# A minibinder against a prolyl 4-hydroxylase domain protein

The target is a prolyl 4-hydroxylase alpha subunit domain-containing protein from Gammaproteobacteria.

Target sequence: MTYEATHSVSIDNKPLWVFDGLCSSQEAQGIFNGLEVSAFKRNEIARPDTKEFRHWAVNLSGEQIQSLPVYNRAISAVQALTGKTYKAYRGYVNHASFGDMLFTHTDCMPGADELTVLVYISPTWDIEWGGETMFFNEHDDCLFACTPKPGRVSIFHGAIKHVGRPPNRICYTPRYTLAFKLELTS

Starting binder sequence: MEIDFDEVLDFIEEAAERGFLIEEEKEFARKAFQALKDFEALFEKEKKSESYLKAKVIVRRALNEYYRLLDRGEITEDPYSNIIDILNR

In silico complex, binder last:
């Protein structure tokens, strides 16, 4: 199976891909429904120096990650693009809404062979709500902004600095981002 | 255990008095949670409704304002953990 990226971007010689074919709207709706009854906790921070600005998250078990078709498709897409096999060592969902404070960060050391997968889980998304994931180069210039279209998947090297911007006040739909942190299998 | 919707309704009023909610948000959330209080037997059906889902977002916004006070040390105890429990039901 060949997966074609909607966007393919290089930032500081690190890959970033966006796919619109890895998660159907029906699958996104199913995940959304489950998240609405999940036990989100306000205990996540972007960096140690931002601990005054916690955000809501829920962790996924390894079994929950393995059961998600979007996860398996993302792994297949990565293998097709890189020739390498990855697996998730962590999966979770962030909940963001207007007024939340989210901060820039990286997910791994620059030399690590790690990728991050973000799946945008909302039944609809209006362009006027904002909520883009912004990706920066080493000079803090934003080189790509990913619109959180329902079921859209971004896959990127974990050392790319990024931040999910919270939606504005007129957005009464949670901004759910389902994340998988991938490491190279031995 | 029985859900105490009066705690959420009181929280909505208090949050609005503090300016954490605009009037339209307060009235929408109050109406949604009042309906759940009046018709508790329908909770499992109503918690999937578009109206309830919006009301949950409104309450969580107000909670975030209080938790920022806690994060900054402006208050020292978590006064609203039971509201979170209700929202997660």
């Amino acid at each position: 199976m060949t997966y074609e990226a909607t966007h393919s971007v290089s930032i500081d010689n690190k890959p970033l891909w966006v796919f619109d074919g890895l998660c159907s709207s029906q699958e996104a709706q199913g995940i959304f429904n489950g998240l609405e009854v999940s036990a989100f906790k306000r205990n996540e921070i972007a960096r140690p120096d931002t601990k005054e600005f916690r955000h809501w998250a829920v962790n996924l078990s390894g079994e929950q990650i393995q059961s998600l078709p979007v996860y398996n498709r993302a792994i297949s897409a990565v293998q097709a693009l890189t020739g390498k096999t990855y697996k998730a060592y962590r999966g979770y969902v962030n909940h963001a809404s207007f007024g939340d404070m989210l901060f820039t960060h990286t997910d791994c050391m620059p030399g690590a062979d790690e990728l991050t997968v973000l799946v945008y889980i909302s039944p609809t998304w209006d362009i006027e709500w904002g909520g883009e994931t912004m990706f920066f180069n080493e000079h803090d210039d934003c080189l790509f902004a990913c619109t959180p279209k329902p079921g859209r998947v971004s896959i990127f090297h974990g050392a790319i600095k990024h931040v999910g911007r919270p939606p504005n006040r007129i957005c009464y739909t949670p901004r759910y981002t389902l994340a998988f942190k991938l490491e190279l299998t031995s | 255990m029985e859900i105490d919707f009066d705690e959420v309704l009181d929280f909505i009023e208090e949050a609005a008095e503090r300016g954490f909610l605009i009037e339209e948000e307060k009235e929408f959330a109050r109406k949604a949670f009042q309906a759940l209080k009046d018709f508790e037997a329908l909770f499992e059906k109503e918690k999937k409704s578009e109206s309830y889902l919006k009301a949950k977002v409104i309450v969580r916004r107000a909670l975030n304002e209080y938790y920022r006070l806690l994060d900054r040390g402006e208050i020292t105890e978590d006064p609203y953990s039971n509201i979170i429990d209700i929202l997660n039901r």

All structures and binding effects described here are computed rather than measured.

## Around the target's Glu36 and Trp56

The first trial swaps Lys56→Arg/Asn88→Phe in the binder and comes out behind the starting design in the prediction. In helix 4, Arg56 keeps the lysine's salt bridge and backbone hydrogen bond to target Glu36. In helix 5, Phe88 trades contact with target Ala39 for Phe40, Trp56 and His95. These contacts do not explain the setback, and the starting design remains the baseline, the best design so far.

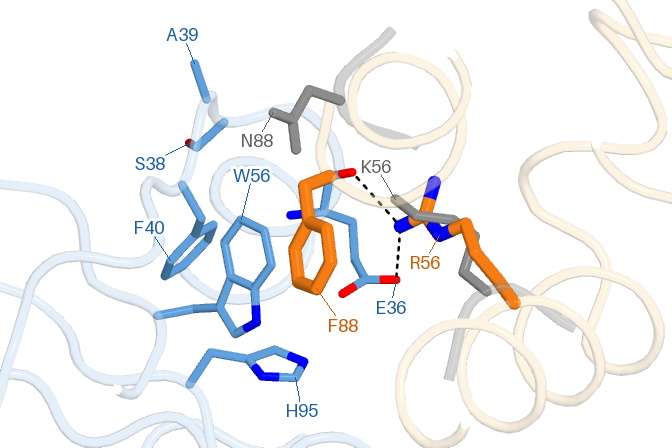
Lys56→Arg/Asn88→Phe near target Glu36, Phe40 and Trp56, with old side chains gray, new ones orange and target residues blue. The close-ups each come from a single predicted structure, whose polar contacts are dashed; a bond that most other predictions lack is treated as absent in the text.

Lys48→Phe/Asn64→Ser is predicted to boost binding greatly. The loop lysine has no steady partner, whereas Phe48 lies against Asn33, Glu36 and Val37 on a target helix. Ser64 preserves the asparagine's hydrogen bonds to target Trp56 and Asp100 with a shorter side chain, while binder Val57 and Asn88 pick up target Thr173 and Ser38, respectively. Burial of the ring and a closer fit may both contribute. Both swaps enter the baseline.

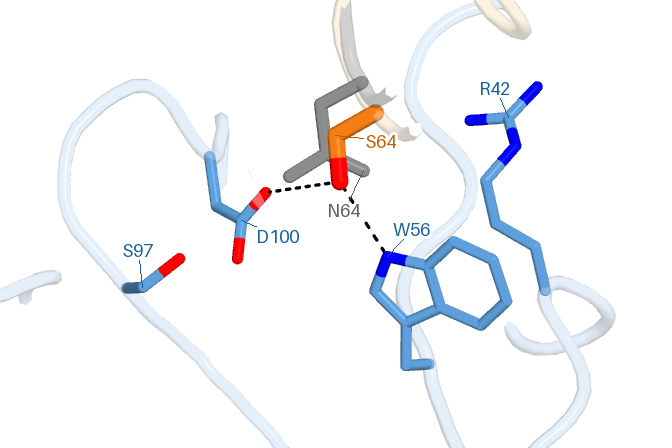
Asn64→Ser beside target Trp56 and Asp100.

## Along binder helix 4

With Leu53→Ile/Arg68→Tyr, the design comes out ahead in the prediction. Ile53 keeps target Phe32 and exchanges Glu36 for the nonpolar Pro174. The old Arg68 hydrogen-bonds to the backbone of target Gly99 but sits near another positive charge, target Arg42. Tyr68 instead rests against the target's Arg42, Phe53 and Met101 and bonds to the Met101 backbone, plausibly replacing repulsion with packing. The pair is carried forward, with the credit undivided.

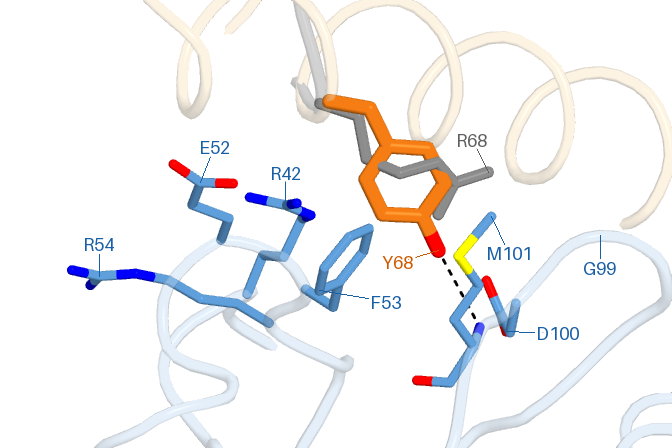
Arg68→Tyr among target Arg42, Phe53, Gly99 and Met101.

## The target's Tyr172 loop and Val37 helix

Phe20→Tyr/Glu25→Phe falls far behind the baseline in the prediction, with no reliable placement on the target. In the baseline, loop residue Phe20 only grazes target Arg169, while Glu25 in helix 2 forms a salt bridge with it and a hydrogen bond to target Tyr172. Phenylalanine can make neither bond, which may explain the loss.

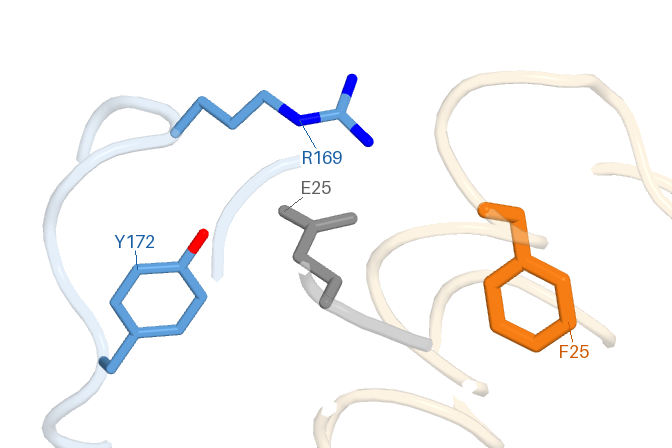
Glu25→Phe overlaid on the earlier design's pose, with target Arg169 and Tyr172.

The next trial, Phe48→Ala/Lys54→Leu, is predicted to diminish binding sharply. No dependable complex emerges, so only the old contacts offer clues. Alanine is probably too small to cover the target helix as Phe48 does, and branched leucine may fit target Tyr172 less well than the flexible Lys54.

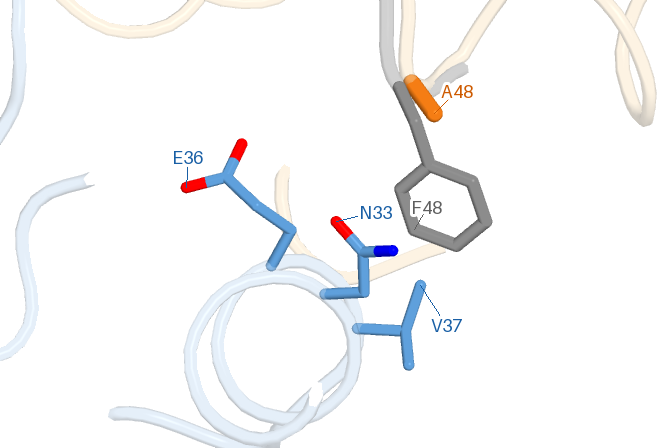
Phe48→Ala placed on the earlier design's pose, facing target Asn33, Glu36 and Val37.

For Phe48→Lys/Val57→Leu, the prediction is again far behind the baseline. The restored lysine merely brushes target Asn33. Leu57 reaches target Ser97 as well as the Tyr172 loop, but binder Arg61 loses its hydrogen bond to the backbone of target Arg169. A second setback without Phe48 suggests that the ring matters, although extra bulk at binder position 57 could also hurt.

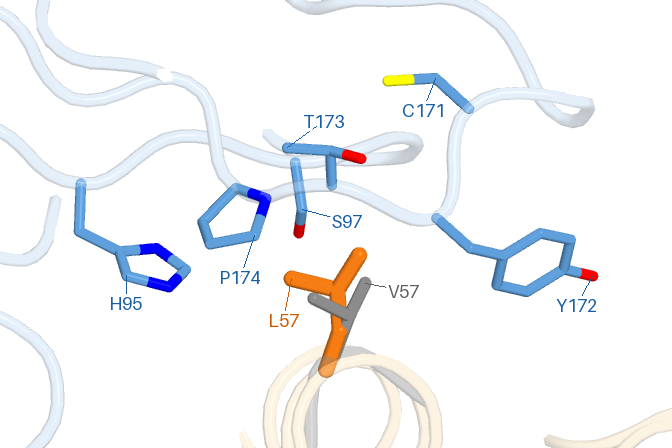
Val57→Leu with target Ser97, Tyr172, Thr173 and Pro174.

Swapping Lys47→Ile/Arg89→Gln greatly diminishes predicted binding. Lys47, in helix 3, leans on target Val37, whereas isoleucine finds no lasting contact. The binder's terminal residue 89 stays marginal either way. Elsewhere, binder Phe48 loses target Val37, Arg61 its bond to the target Cys171 backbone, and Tyr68 its packing against target Arg42, suggesting a shift across the interface.

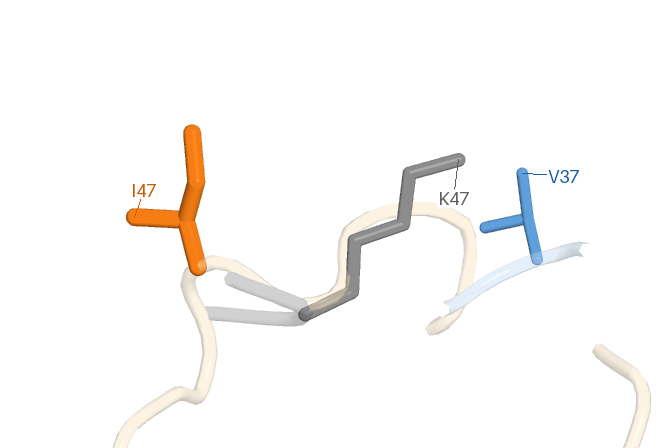
Lys47→Ile beside target Val37.

Lys47→Arg/Lys56→Arg comes out far behind in the prediction, and its bound arrangement is uncertain. Both swaps conserve charge, so the broader guanidinium groups may fit poorly where the lysines meet target Val37 and Glu36. Arg56 does keep the salt bridge in the first trial, however, and the cause remains unclear.

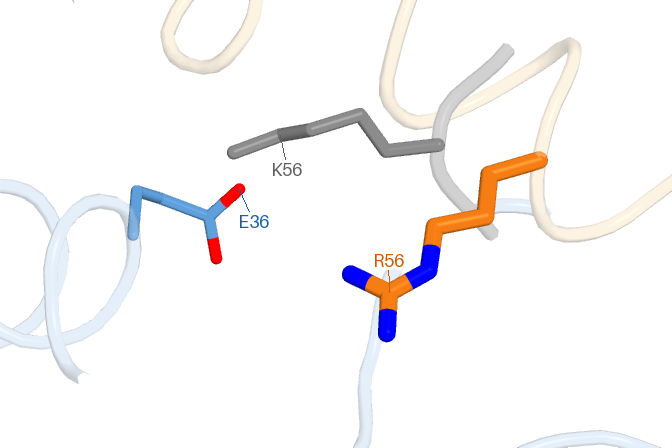
Lys56→Arg beside target Glu36.

The prediction puts Ile53→Met/Arg89→Val far behind too. Met53 retains target Phe32 and Pro174 and adds Thr173, while Val89, like the arginine, hardly meets target Val37. Target Arg42 gains a hydrogen bond from the backbone of binder Tyr67 but loses contact with Tyr68. Such modest changes do not readily explain so large a drop.

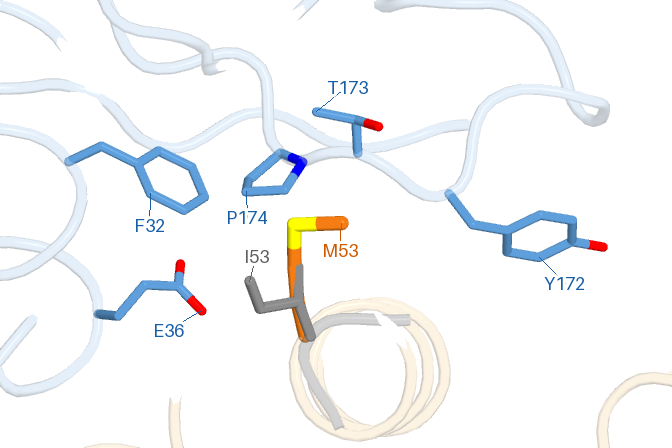
Ile53→Met among target Phe32, Thr173 and Pro174.

## Binder helices 4 and 5 and the loop facing target Arg169

Arg60→Asn/Asn88→Thr is predicted to diminish binding severely, leaving no trustworthy model of the complex. In the baseline, Arg60 stretches across target Trp56 and His95, and Asn88 touches target Ser38 and Ala39 while hydrogen-bonding to the Phe40 backbone. The shorter replacements may be unable to reach these partners.

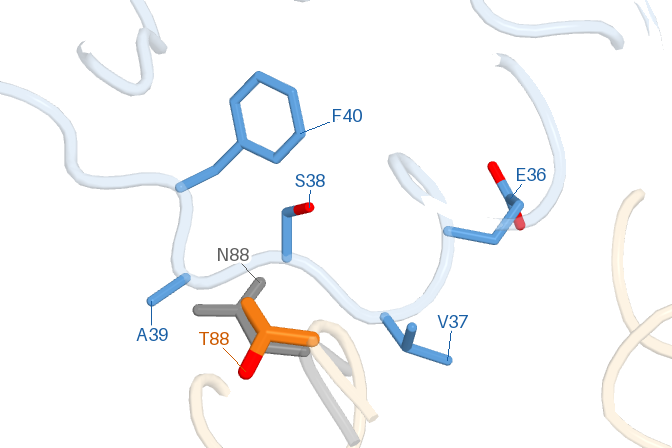
Asn88→Thr superimposed on the earlier design's pose, near target Ser38, Ala39 and Phe40.

Tyr68→Trp/Asn88→Gly comes out about level in the prediction. Trp68 keeps target Phe53 and Met101 but gives up the Arg42 contact and the backbone hydrogen bond, and Gly88 only skims target residues 37 to 39. A new bond from the backbone of binder Tyr67 to target Arg42 may compensate. Neither original side chain appears indispensable, but the baseline stays as it is.

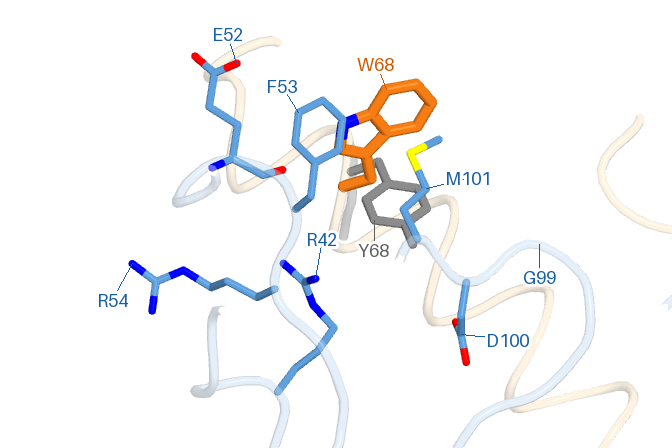
Tyr68→Trp with target Arg42, Phe53 and Met101.

With Lys54→Arg/Arg61→Asn, predicted binding diminishes steeply. Binder position 54 still meets target Tyr172. Arg61, despite the like charge of target Arg169, nestles against it, Phe98 and Tyr172, and bonds to the backbone of Arg169 and Cys171. The shorter Asn61 bonds instead to target Ser97 and the Phe98 backbone, and binder Glu25 stops packing against Tyr172. A looser hold on that loop seems to outweigh new contacts from binder Ile22 to target Arg169 and from Arg60 to target His95.

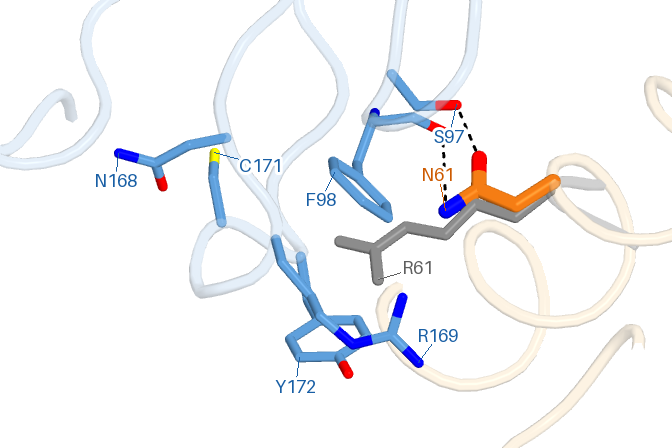
Arg61→Asn among target Ser97, Phe98, Arg169, Cys171 and Tyr172.

Ile22→Leu/Ile84→Val is predicted to boost binding. In its loop, Leu22 settles against target Arg169, which isoleucine scarcely reaches, while the smaller Val84 in helix 5 maintains contact with target Trp56. Leucine's different branching may suit the arginine's hydrocarbon stem, though neither swap is tested alone. Both join the baseline.

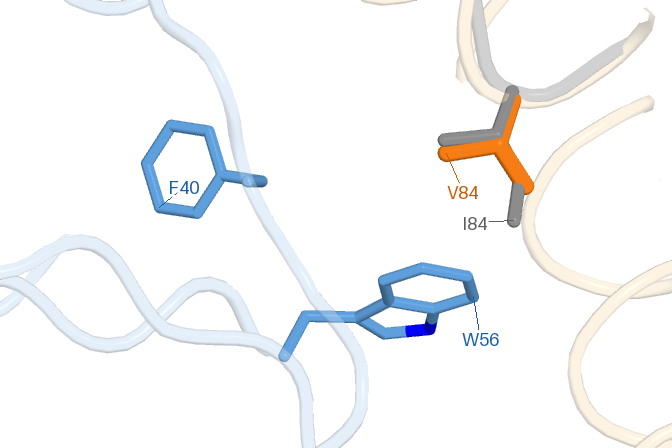
Ile84→Val near target Phe40 and Trp56.

Against this baseline, Phe48→Val/Asn88→Asp lands far behind in the prediction and has no well-defined binding mode. Valine offers the target helix less surface than the ring does. Aspartate brings a negative charge beside target Ser38, Ala39 and Phe40 and, unlike asparagine, has no side-chain hydrogen-bond donor. Either swap could be responsible.

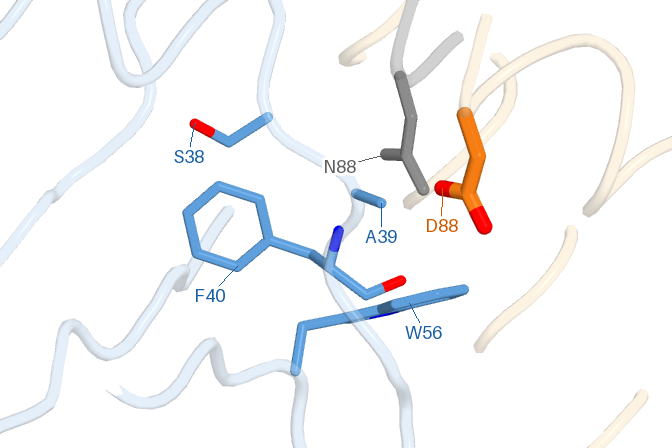
Asn88→Asp beside target Ser38, Ala39 and Phe40.

Leu22→Asp/Arg61→Glu strongly diminishes predicted binding, and the binder cannot be placed with confidence. Acidic residues might seem natural partners for target Arg169. Yet glutamate cannot donate Arg61's hydrogen bonds to the target backbone, and aspartate lacks Leu22's nonpolar surface, so these features probably matter more than simple charge pairing.

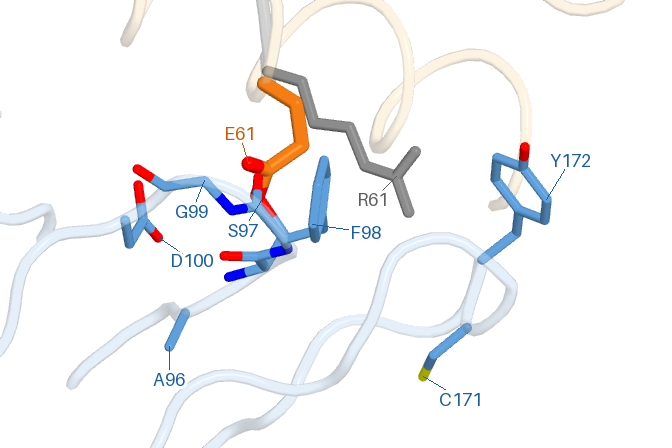
Arg61→Glu laid onto the earlier design's pose, with target Phe98, Cys171 and Tyr172.

## Around the target's Arg42

Tyr67→Met/Asp71→Tyr comes out far behind in the prediction. Met67 keeps target Arg42 but exchanges Trp56 for Arg54. Tyr71 touches only target Glu52, giving up the aspartate's salt bridge to Arg42 and contact with Arg54. Removing an acid beside two arginines is a plausible cost, as is removing the ring beside target Trp56.

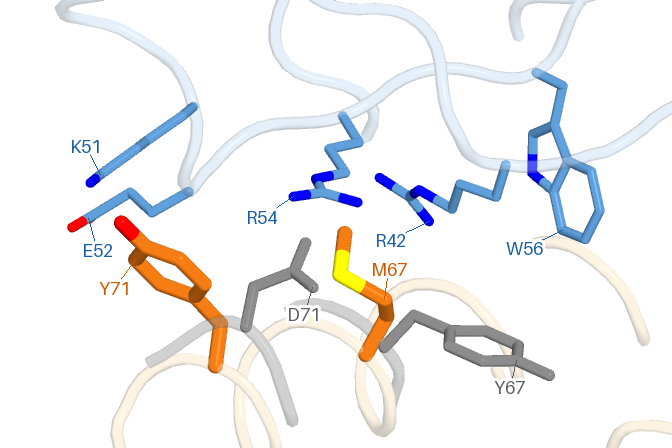
Tyr67→Met/Asp71→Tyr with target Arg42, Glu52, Arg54 and Trp56.

## The interface as a whole

The best design carries Ile22→Leu/Lys48→Phe/Leu53→Ile/Asn64→Ser/Arg68→Tyr/Ile84→Val. It comes out far ahead of the start in the prediction, with a confidently modelled interface.

Final binder sequence: MEIDFDEVLDFIEEAAERGFLLEEEKEFARKAFQALKDFEALFEKEKFSESYIKAKVIVRRALSEYYYLLDRGEITEDPYSNIVDILNR

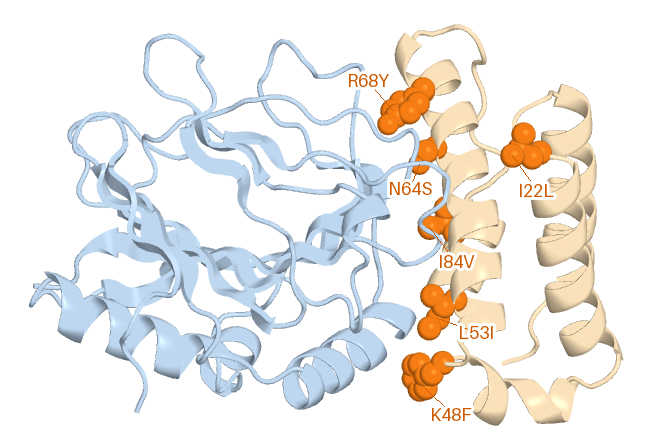
The final complex, with the target pale blue, the binder pale orange and side chains that differ from the start as orange spheres.

Because the swaps come in pairs, preferences at single positions are inferences. The predictions favor a binder built around helix 4, with compact hydrophobic Ile53 and Val57 against target Phe32 and the Tyr172 loop, a long Arg60 across target Trp56 and His95, and Arg61 donating hydrogen bonds to the target backbone. Further along, they favor a small polar residue at 64, aromatic rings at 67 and 68, and an acid at 71 for target Arg42. Outside this helix, they favor Lys47 and Phe48 on the target's Val37 helix, nonpolar Leu22 and acidic Glu25 at target Arg169, and a small hydrophobic residue at 84 on target Trp56.

They disfavor designs that lose the ring at binder position 48, shorten Arg60 or Arg61, or replace the acids at 25 or 71 with aromatics. Even lysine-to-arginine swaps at 47, 54 and 56 appear only in designs predicted to fall behind, so conserving charge is no guarantee of conserving fit.